User: The target is acylphosphatase from Heteroconchia.

Target sequence: MTDYPNYTDPSRFLSVDFEIVGLVQGVFFRKYALHAANKLGVTGWIKNTRTGGITGNIQGDKGRVALMKEWLCTVGSPQCVILACKFSNERELINLDHHHFTISPSDW

Starting nanobody, numbered sequentially along the chain: QLQLVESGGGLVQAGGSLRLSCTASGSTGIMGWFRQGPGKEREFVAVIDGDSGRTYYVDSVKGRFTISRDNAKNTLYLQMNSLKSEDTAVYYCAAVSRSSRRPSYWGKGTRVTVSS

Predicted structure:
């Protein structure tokens, strides 16, 4: 059988959705997340939710995604309060869906 | 230093209601409820910012549970309606320290058992 179906894929990317619960709006969370994502080399998007939280997607090298997950759950912006973080829809990608990390407009 | 004391737990039939209380020994800005069911990890239930009144709930309790706070009494409440057997857990009051910005103070918990 194909001994090397992923042989020419030197690194498969990871995509994961996230939701951050806490006092995370009005504290520049998205601005600091943009900086962190750029520094770590992950792509995706982030936005405020109507319920007061933060949601988004991160994509990139598996190791870099893991570092960004840690940042989202334990660091955040200087004045935020993180009560919980959830990750969902984790999947492997051959190609990134996003080429930049962007702050998406709020739905309201 | 900050002490949190929960009360109001008990045995209740499915579909019933309970109101939990948590009295804090000092002023805190952000408080919430967590719960731990049998054989499960502790999970977030609800949070309120005492200054802004903003709330957030885990999806499984939305529409059934209401978190509220009496700032004058340093008391946090959780009104639990339409209780289900899966709500059976030890419920913990938690408060956020400003320095860590994470849940840092925990009560000893109050047990809620929902019988079918």
């Amino acid at each position: 059988m194909t001994d090397y179906p992923n042989y020419t894929d030197p690194s498969r990317f990871l995509s994961v959705d996230f939701e951050i619960v806490g006092l995370v709006q009005g504290v520049f969370f998205r601005k600091y997340a943009l900086h962190a994502a750029n520094k770590l080399g992950v792509t995706g998007w982030i936005k405020n939710t109507r319920t007061g939280g933060i949601t988004g997607n991160i994509q990139g090298d598996k190791g870099r995604v893991a570092l960004m997950k840690e940042w989202l759950c334990t660091v955040g912006s200087p004045q935020c309060v993180i009560l919980a973080c959830k990750f969902s829809n984790e999947r492997e990608l051959i190609n990134l869906d996003h080429h930049h990390f962007t702050i998406s407009p709020s739905d309201w | 230093q900050l002490q949190l004391v929960e009360s109001g737990g008990g045995l209740v039939q499915a579909g019933g209601s309970l109101r939990l209380s948590c009295t804090a020994s000092g002023s805190t800005g952000i408080m919430g409820w967590f719960r731990q069911g049998p054989g499960k990890e502790r999970e977030f239930v609800a949070v309120i910012d005492g200054d802004s009144g903003r709330t957030y709930y885990v999806d499984s309790v939305k529409g059934r549970f209401t978190i509220s706070r009496d700032n004058a009494k340093n008391t946090l409440y959780l009104q639990m309606n339409s209780l289900k057997s899966e709500d059976t857990a030890v419920y913990y009051c938690a408060a956020v320290s400003r320095s860590s910005r994470r849940p840092s103070y925990w009560g000893k918990g109050t047990r809620v058992t929902v019988s079918s």

Expert: All structures and binding outcomes here are computed predictions, and none has been checked by experiment.

User: What do R101K and R102F do to the nanobody?

Expert: They leave predicted binding about the same. Position 101 keeps its positive charge, while 102 trades a charge for an aromatic ring. Neither design can be placed reliably on the target, so there are no contacts to compare. The starting sequence remains the baseline.

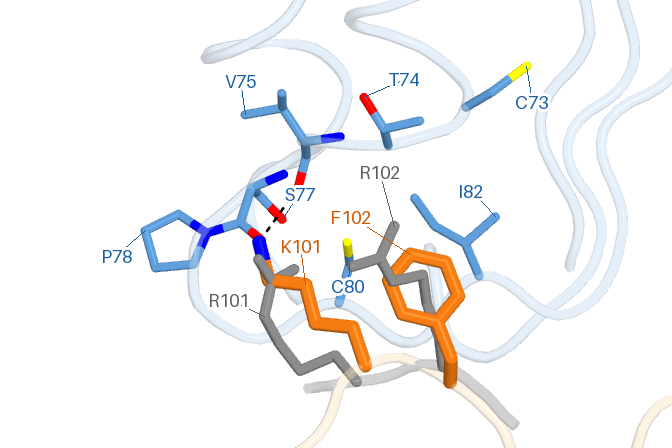
Binder mutations R101K and R102F near target T74, P78 and C80, with old side chains in gray, new ones in orange and target residues in blue. Here and below, any dashes link polar atoms that lie close in one sampled model; the description keeps to bonds found in a majority of the models.

User: What about V47L with Y56N?

Expert: Predicted binding is again essentially unchanged. One hydrophobic side chain grows a little and a tyrosine becomes a small amide, but the nanobody's position stays uncertain. Neither mutation is kept.

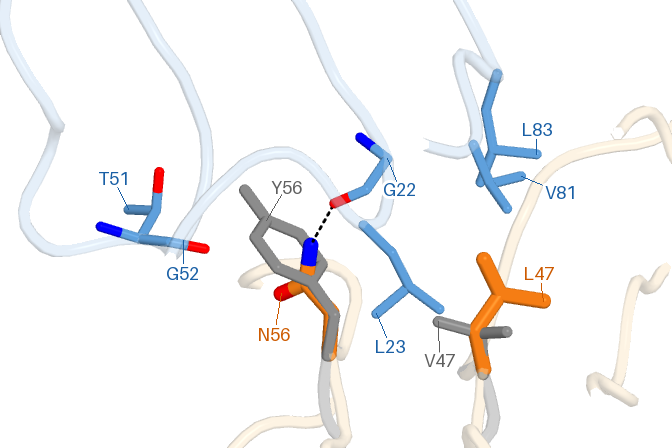
Binder V47L and Y56N near target L23, T51, G52 and L83, with the old binder overlaid on the new pose.

User: How does a design with I30Y and R101V fare?

Expert: These mutations are predicted to diminish binding and are dropped. They add a ring at 30 and remove the charge at 101. Without a dependable pose, contacts cannot show which matters.

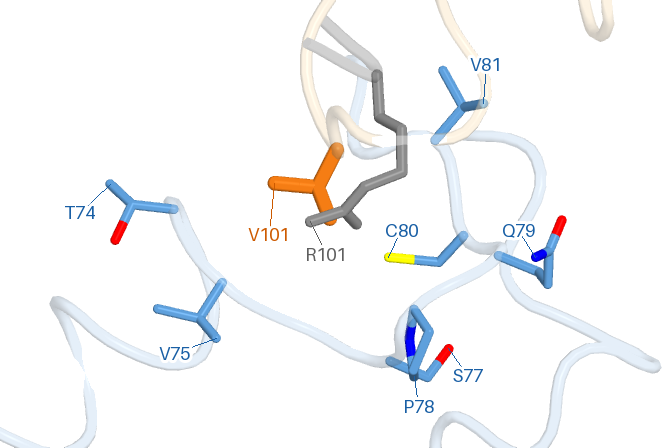
Binder R101V beside target S77, P78, Q79 and C80.

User: And G29I, D49N and Y56N together?

Expert: They make no real difference to predicted binding. Adding a hydrophobic side chain at 29 and amides at 49 and 56 still gives no settled placement, so the baseline stands.

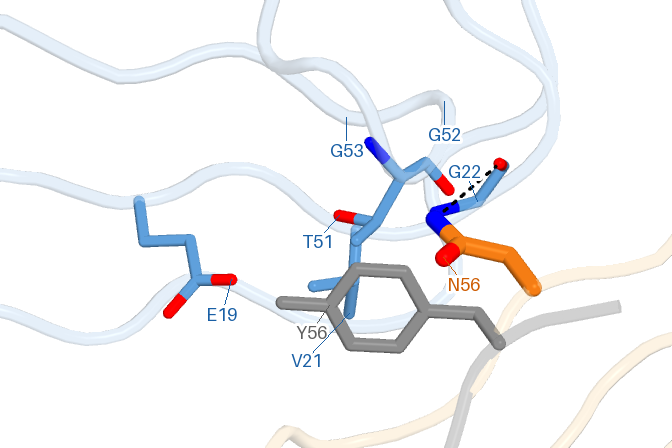
Binder Y56N near target V21, T51 and G52.

User: What happens with D49Y, R101M and P103V?

Expert: Binding is predicted to diminish, so none is retained. Two charged residues and a rigid proline give way to largely hydrophobic side chains, but the complex is too uncertain to explain the decline.

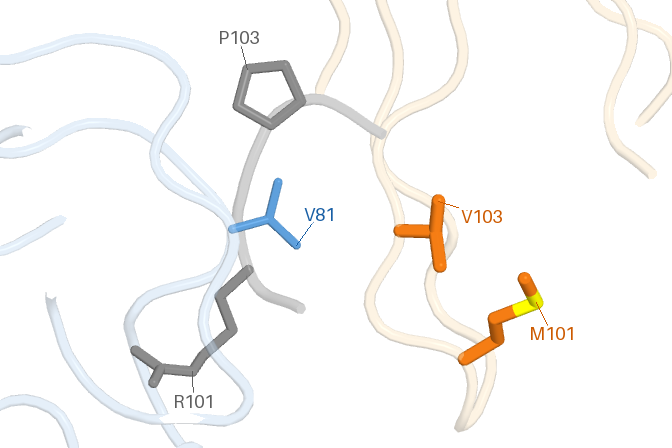
Binder R101M and P103V with target V81, the old binder overlaid on the new pose.

User: Suppose R101M is paired with R102L.

Expert: That pair is also expected to diminish binding, and the baseline stays. Both neighboring arginines become nonpolar, and again there are no trustworthy contacts to interpret.

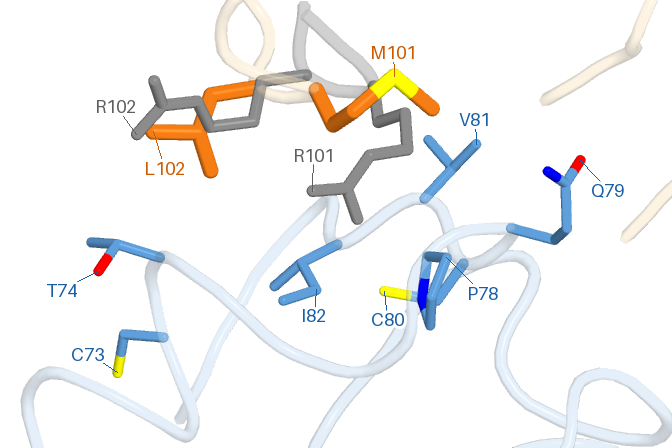
Binder R101M and R102L near target T74, P78, C80 and I82.

User: What about D49G and R101H?

Expert: They diminish predicted binding and are set aside, with the pose still unresolved. So far, every design that removes the full positive charge at binder position 101 does worse, while the one with lysine holds level. This suggests that a long, basic side chain suits the position, although other mutations always come along.

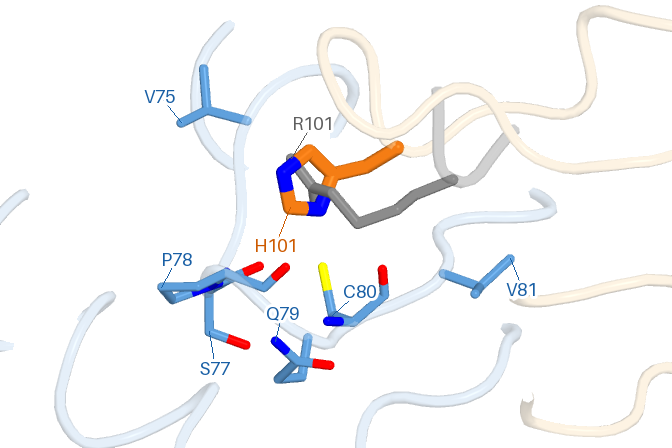
Binder R101H beside target S77, P78, Q79 and C80.

User: What do R102I, P103A and S104R do?

Expert: They are predicted to boost binding, and this design becomes the baseline. The nanobody now has a well-defined placement. Its new R104 hydrogen-bonds to the backbone of target C73 and rests against target L83. Arginine suits both jobs, with a tip that donates hydrogen bonds and a long stem that can lie along a leucine. Binder I102 only grazes target T74, and A103 makes no consistent contact. The contacts point to R104 as the likeliest contributor, but removing the proline could also reshape the loop.

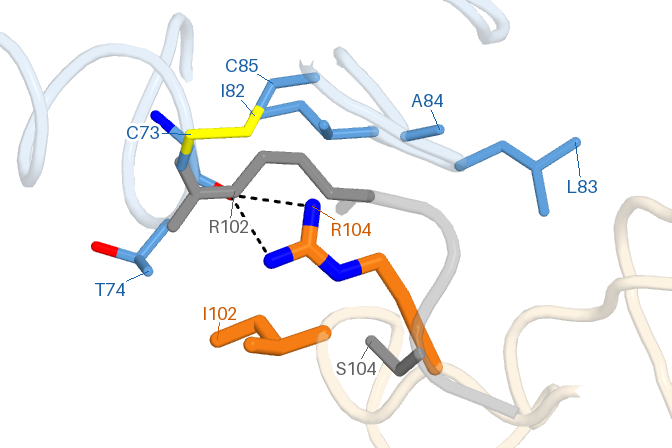
Binder S104R and R102I near target C73, T74 and L83, with the old binder overlaid on the new pose.

User: From that baseline, what about G29I and I102Y?

Expert: A large boost in binding is predicted, and both mutations carry forward. Binder G29 has no lasting contact, whereas I29 sits against target V81, a natural pairing of branched hydrophobic side chains. Y102 just brushes target T74, as I102 does, and binder V47 loses its contact with target L83. The V81 contact plausibly explains the gain, though the mutations are not separated. G29I also appears in an earlier design with no benefit, so its value may depend on the surrounding sequence.

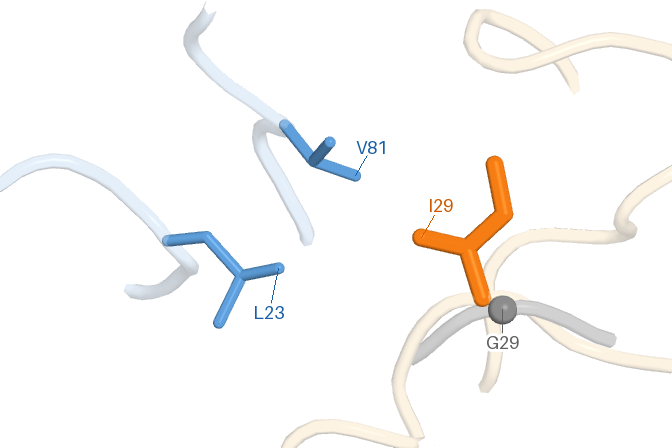
Binder G29I beside target L23 and V81.

User: How do I30T and R104E compare?

Expert: They are predicted to diminish binding sharply and are not kept. In the baseline, binder I30 nestles against target G22, L23 and L83, while R104 engages target C73 and L83. The mutant has no reliable pose. Threonine offers less hydrophobic surface, and glutamate cannot donate arginine's hydrogen bond, so either could be responsible.

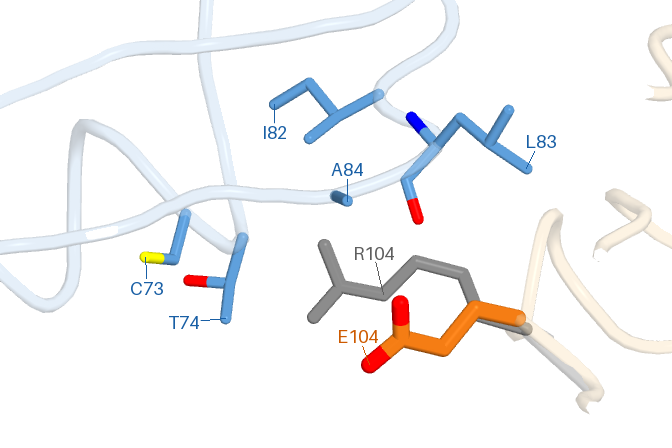
Binder R104E near target C73 and L83, with the variant superimposed on the baseline pose.

User: What if Y102R, A103P and R104S restore the original residues there?

Expert: Predicted binding diminishes greatly, so the baseline holds. Binder S104 makes no stable contact in place of those R104 has with target C73 and L83, and the nanobody shifts. Its R102 now lies against target T74 and I82, its P103, F44 and V47 meet target L83, and its R54 hydrogen-bonds to the backbone of target Q25. Meanwhile, binder I29 leaves target V81, and I30 leaves target G22 and L83. The new contacts apparently fail to make up for the lost ones. Only G29I now differs from the start, so that mutation alone cannot supply the baseline's advantage.

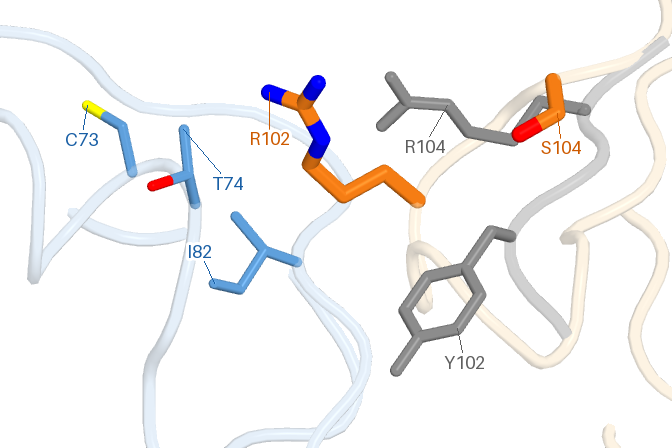
Binder R104S and Y102R near target C73, T74 and I82, with the old binder overlaid on the new pose.

User: What is the result of D49W with R104Y?

Expert: The pair is predicted to diminish binding severely and is discarded. Baseline D49 touches target L23 and R104 bonds to the target C73 backbone, but this design cannot be placed with confidence. Tryptophan may be too bulky beside L23, and a rigid tyrosine may not reach the backbone as flexible arginine does.

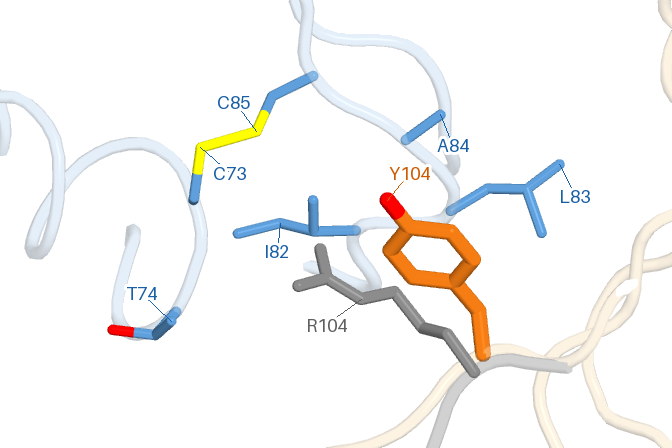
Binder R104Y near target C73, I82 and L83, with the variant superimposed on the baseline pose.

User: And Y56Q with R104I?

Expert: Here too, predicted binding is much diminished, and the baseline stays. Binder Y56 normally lies against target T51 and G52, where glycine's lack of a side chain can let a ring come close. Glutamine lacks that flat face. Isoleucine at 104 could suit target L83, but its side chain cannot hydrogen-bond to target C73. No dependable pose remains to distinguish these explanations.

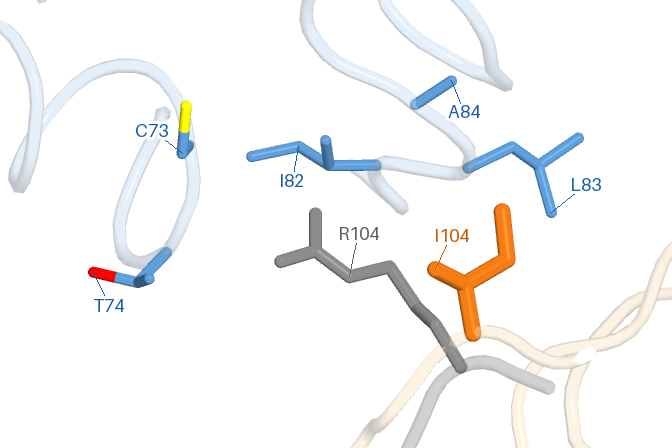
Binder R104I beside target C73, I82 and L83.

User: What do A94V and R101V do?

Expert: They are expected to diminish binding strongly, and neither is adopted. In the baseline, binder A94 touches target L83 and R101 hydrogen-bonds to the backbone of target C80. With the mutations, the placement becomes uncertain. Valine may crowd the leucine from position 94, and at 101 it has no side-chain donor for that bond.

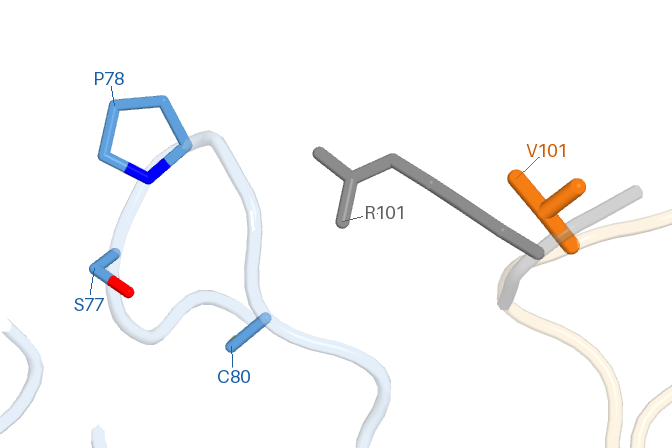
Binder R101V near target S77, P78 and C80, with the variant superimposed on the baseline pose.

User: How about D49N and S100N?

Expert: Together they boost predicted binding, giving a new baseline. Binder N49 contacts target L23 just as D49 does, and position 100 has no persistent contact before or after. Elsewhere, binder R104 gains contact with target I82. A neutral amide may be more comfortable beside leucine than a charged carboxylate, and N100 might influence the loop's shape, but the contacts do not clearly explain the improvement.

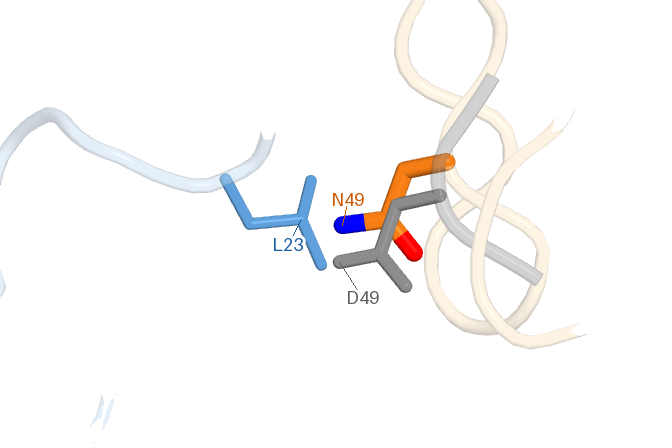
Binder D49N beside target L23.

User: What follows from Y56Q and V96Y?

Expert: Binding is predicted to diminish steeply, so both are rejected. Baseline Y56 covers target T51 and G52, and V96 fits against target V81 and L83. The mutant has no well-defined position. Tyrosine may be too large for the valine's place, and Y56Q again removes a ring, though it is not tested alone.

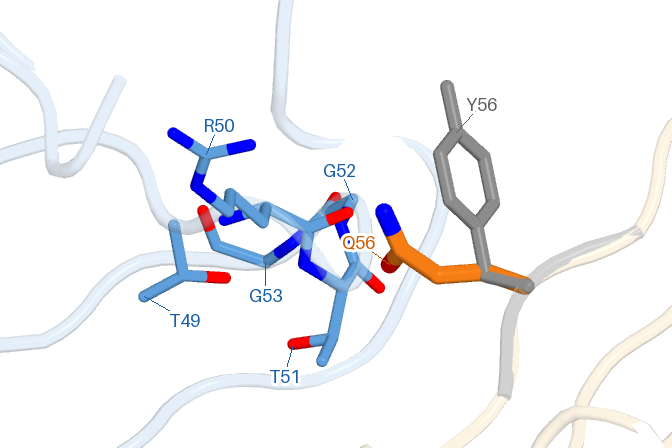
Binder Y56Q near target R50, T51 and G52, with the variant superimposed on the baseline pose.

User: What about G32L, Y56D and R101M?

Expert: These greatly diminish predicted binding, and the baseline is retained. There, binder G32 lightly touches target L83, Y56 meets target T51 and G52, and R101 hydrogen-bonds to the backbone of target P78 and C80. The new design lacks a credible pose. Leucine may not fit at 32, aspartate replaces a broad ring with a small charge, and methionine has length but none of arginine's side-chain donors. Any of these could contribute.

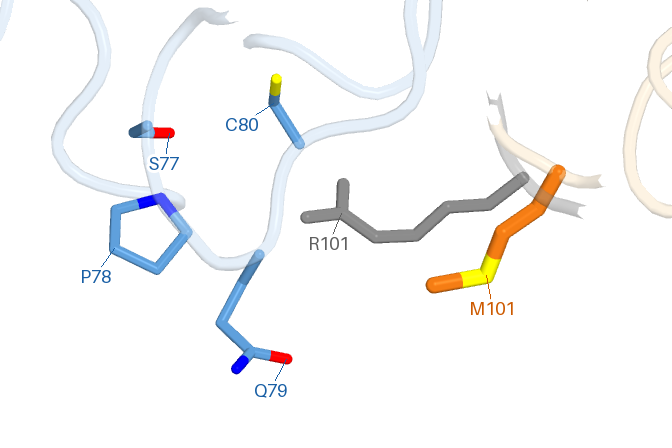
Binder R101M near target P78, Q79 and C80, with the variant superimposed on the baseline pose.

User: How do I30H and M31L fare?

Expert: They are predicted to diminish binding by a wide margin and are not carried forward. Baseline I30 contacts target G22, L23 and L83, while M31 only skims L83. The mutant cannot be positioned reliably. Both histidine and threonine at 30 accompany large losses, which suggests that this hydrophobic patch disfavors polar replacements, although M31L may also matter.

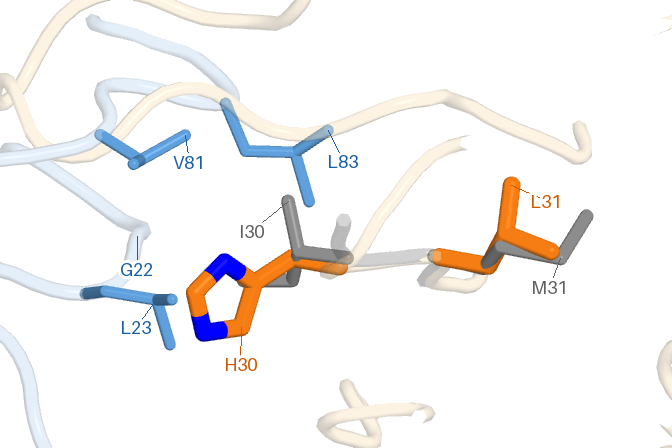
Binder I30H and M31L near target G22, L23, V81 and L83, with the variant superimposed on the baseline pose.

User: Which design is best overall?

Expert: It is the one carrying G29I, D49N, S100N, R102Y, P103A and S104R relative to the start. It has a confidently modelled interface and far better predicted binding than the starting nanobody.

Its sequence is: QLQLVESGGGLVQAGGSLRLSCTASGSTIIMGWFRQGPGKEREFVAVINGDSGRTYYVDSVKGRFTISRDNAKNTLYLQMNSLKSEDTAVYYCAAVSRSNRYARYWGKGTRVTVSS

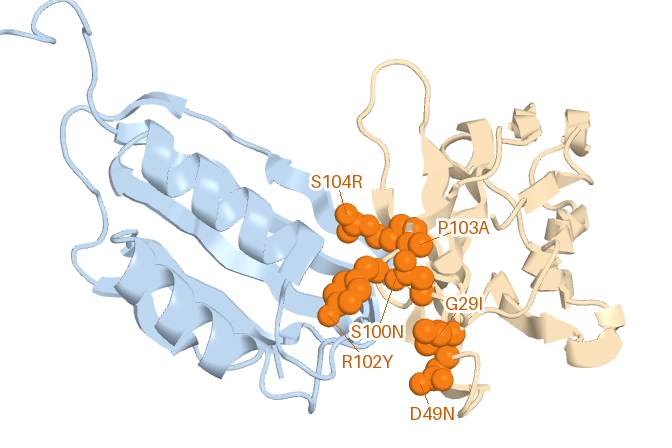
The whole final complex, with the target in pale blue, the binder in pale orange and side chains that differ from the start as orange spheres.

User: What does this target want from a binder?

Expert: The predictions favor hydrophobic cover over the target strands bearing V21, L23, V81, L83 and A84. Target L83 is central, meeting binder I30, F34, A94, V96 and R104. Binder I29 and V96 cover target V81, F34 and F44 meet target V21, and F34 and W106 meet target A84. Those aromatic residues are never mutated, so their support comes from contacts alone.

Around that patch, the predictions favor long hydrogen-bond donors that reach the target backbone: binder R101 for target P78 and C80, and binder R104 for target C73. They also favor tyrosine at binder 56 against target T51 and G52, and possibly a modest, neutral side chain at 49 beside target L23.

They disfavor replacing either arginine with an uncharged residue, making 104 acidic, putting polar residues at 30, losing the ring at 56 once the pose is established, and adding bulk at 32, 49, 94 or 96. Because the mutations come in groups, each of these preferences is an inference. Overall, the favored binder has compact hydrophobic side chains over the strands, aromatic rings around them and arginines reaching the nearby backbone.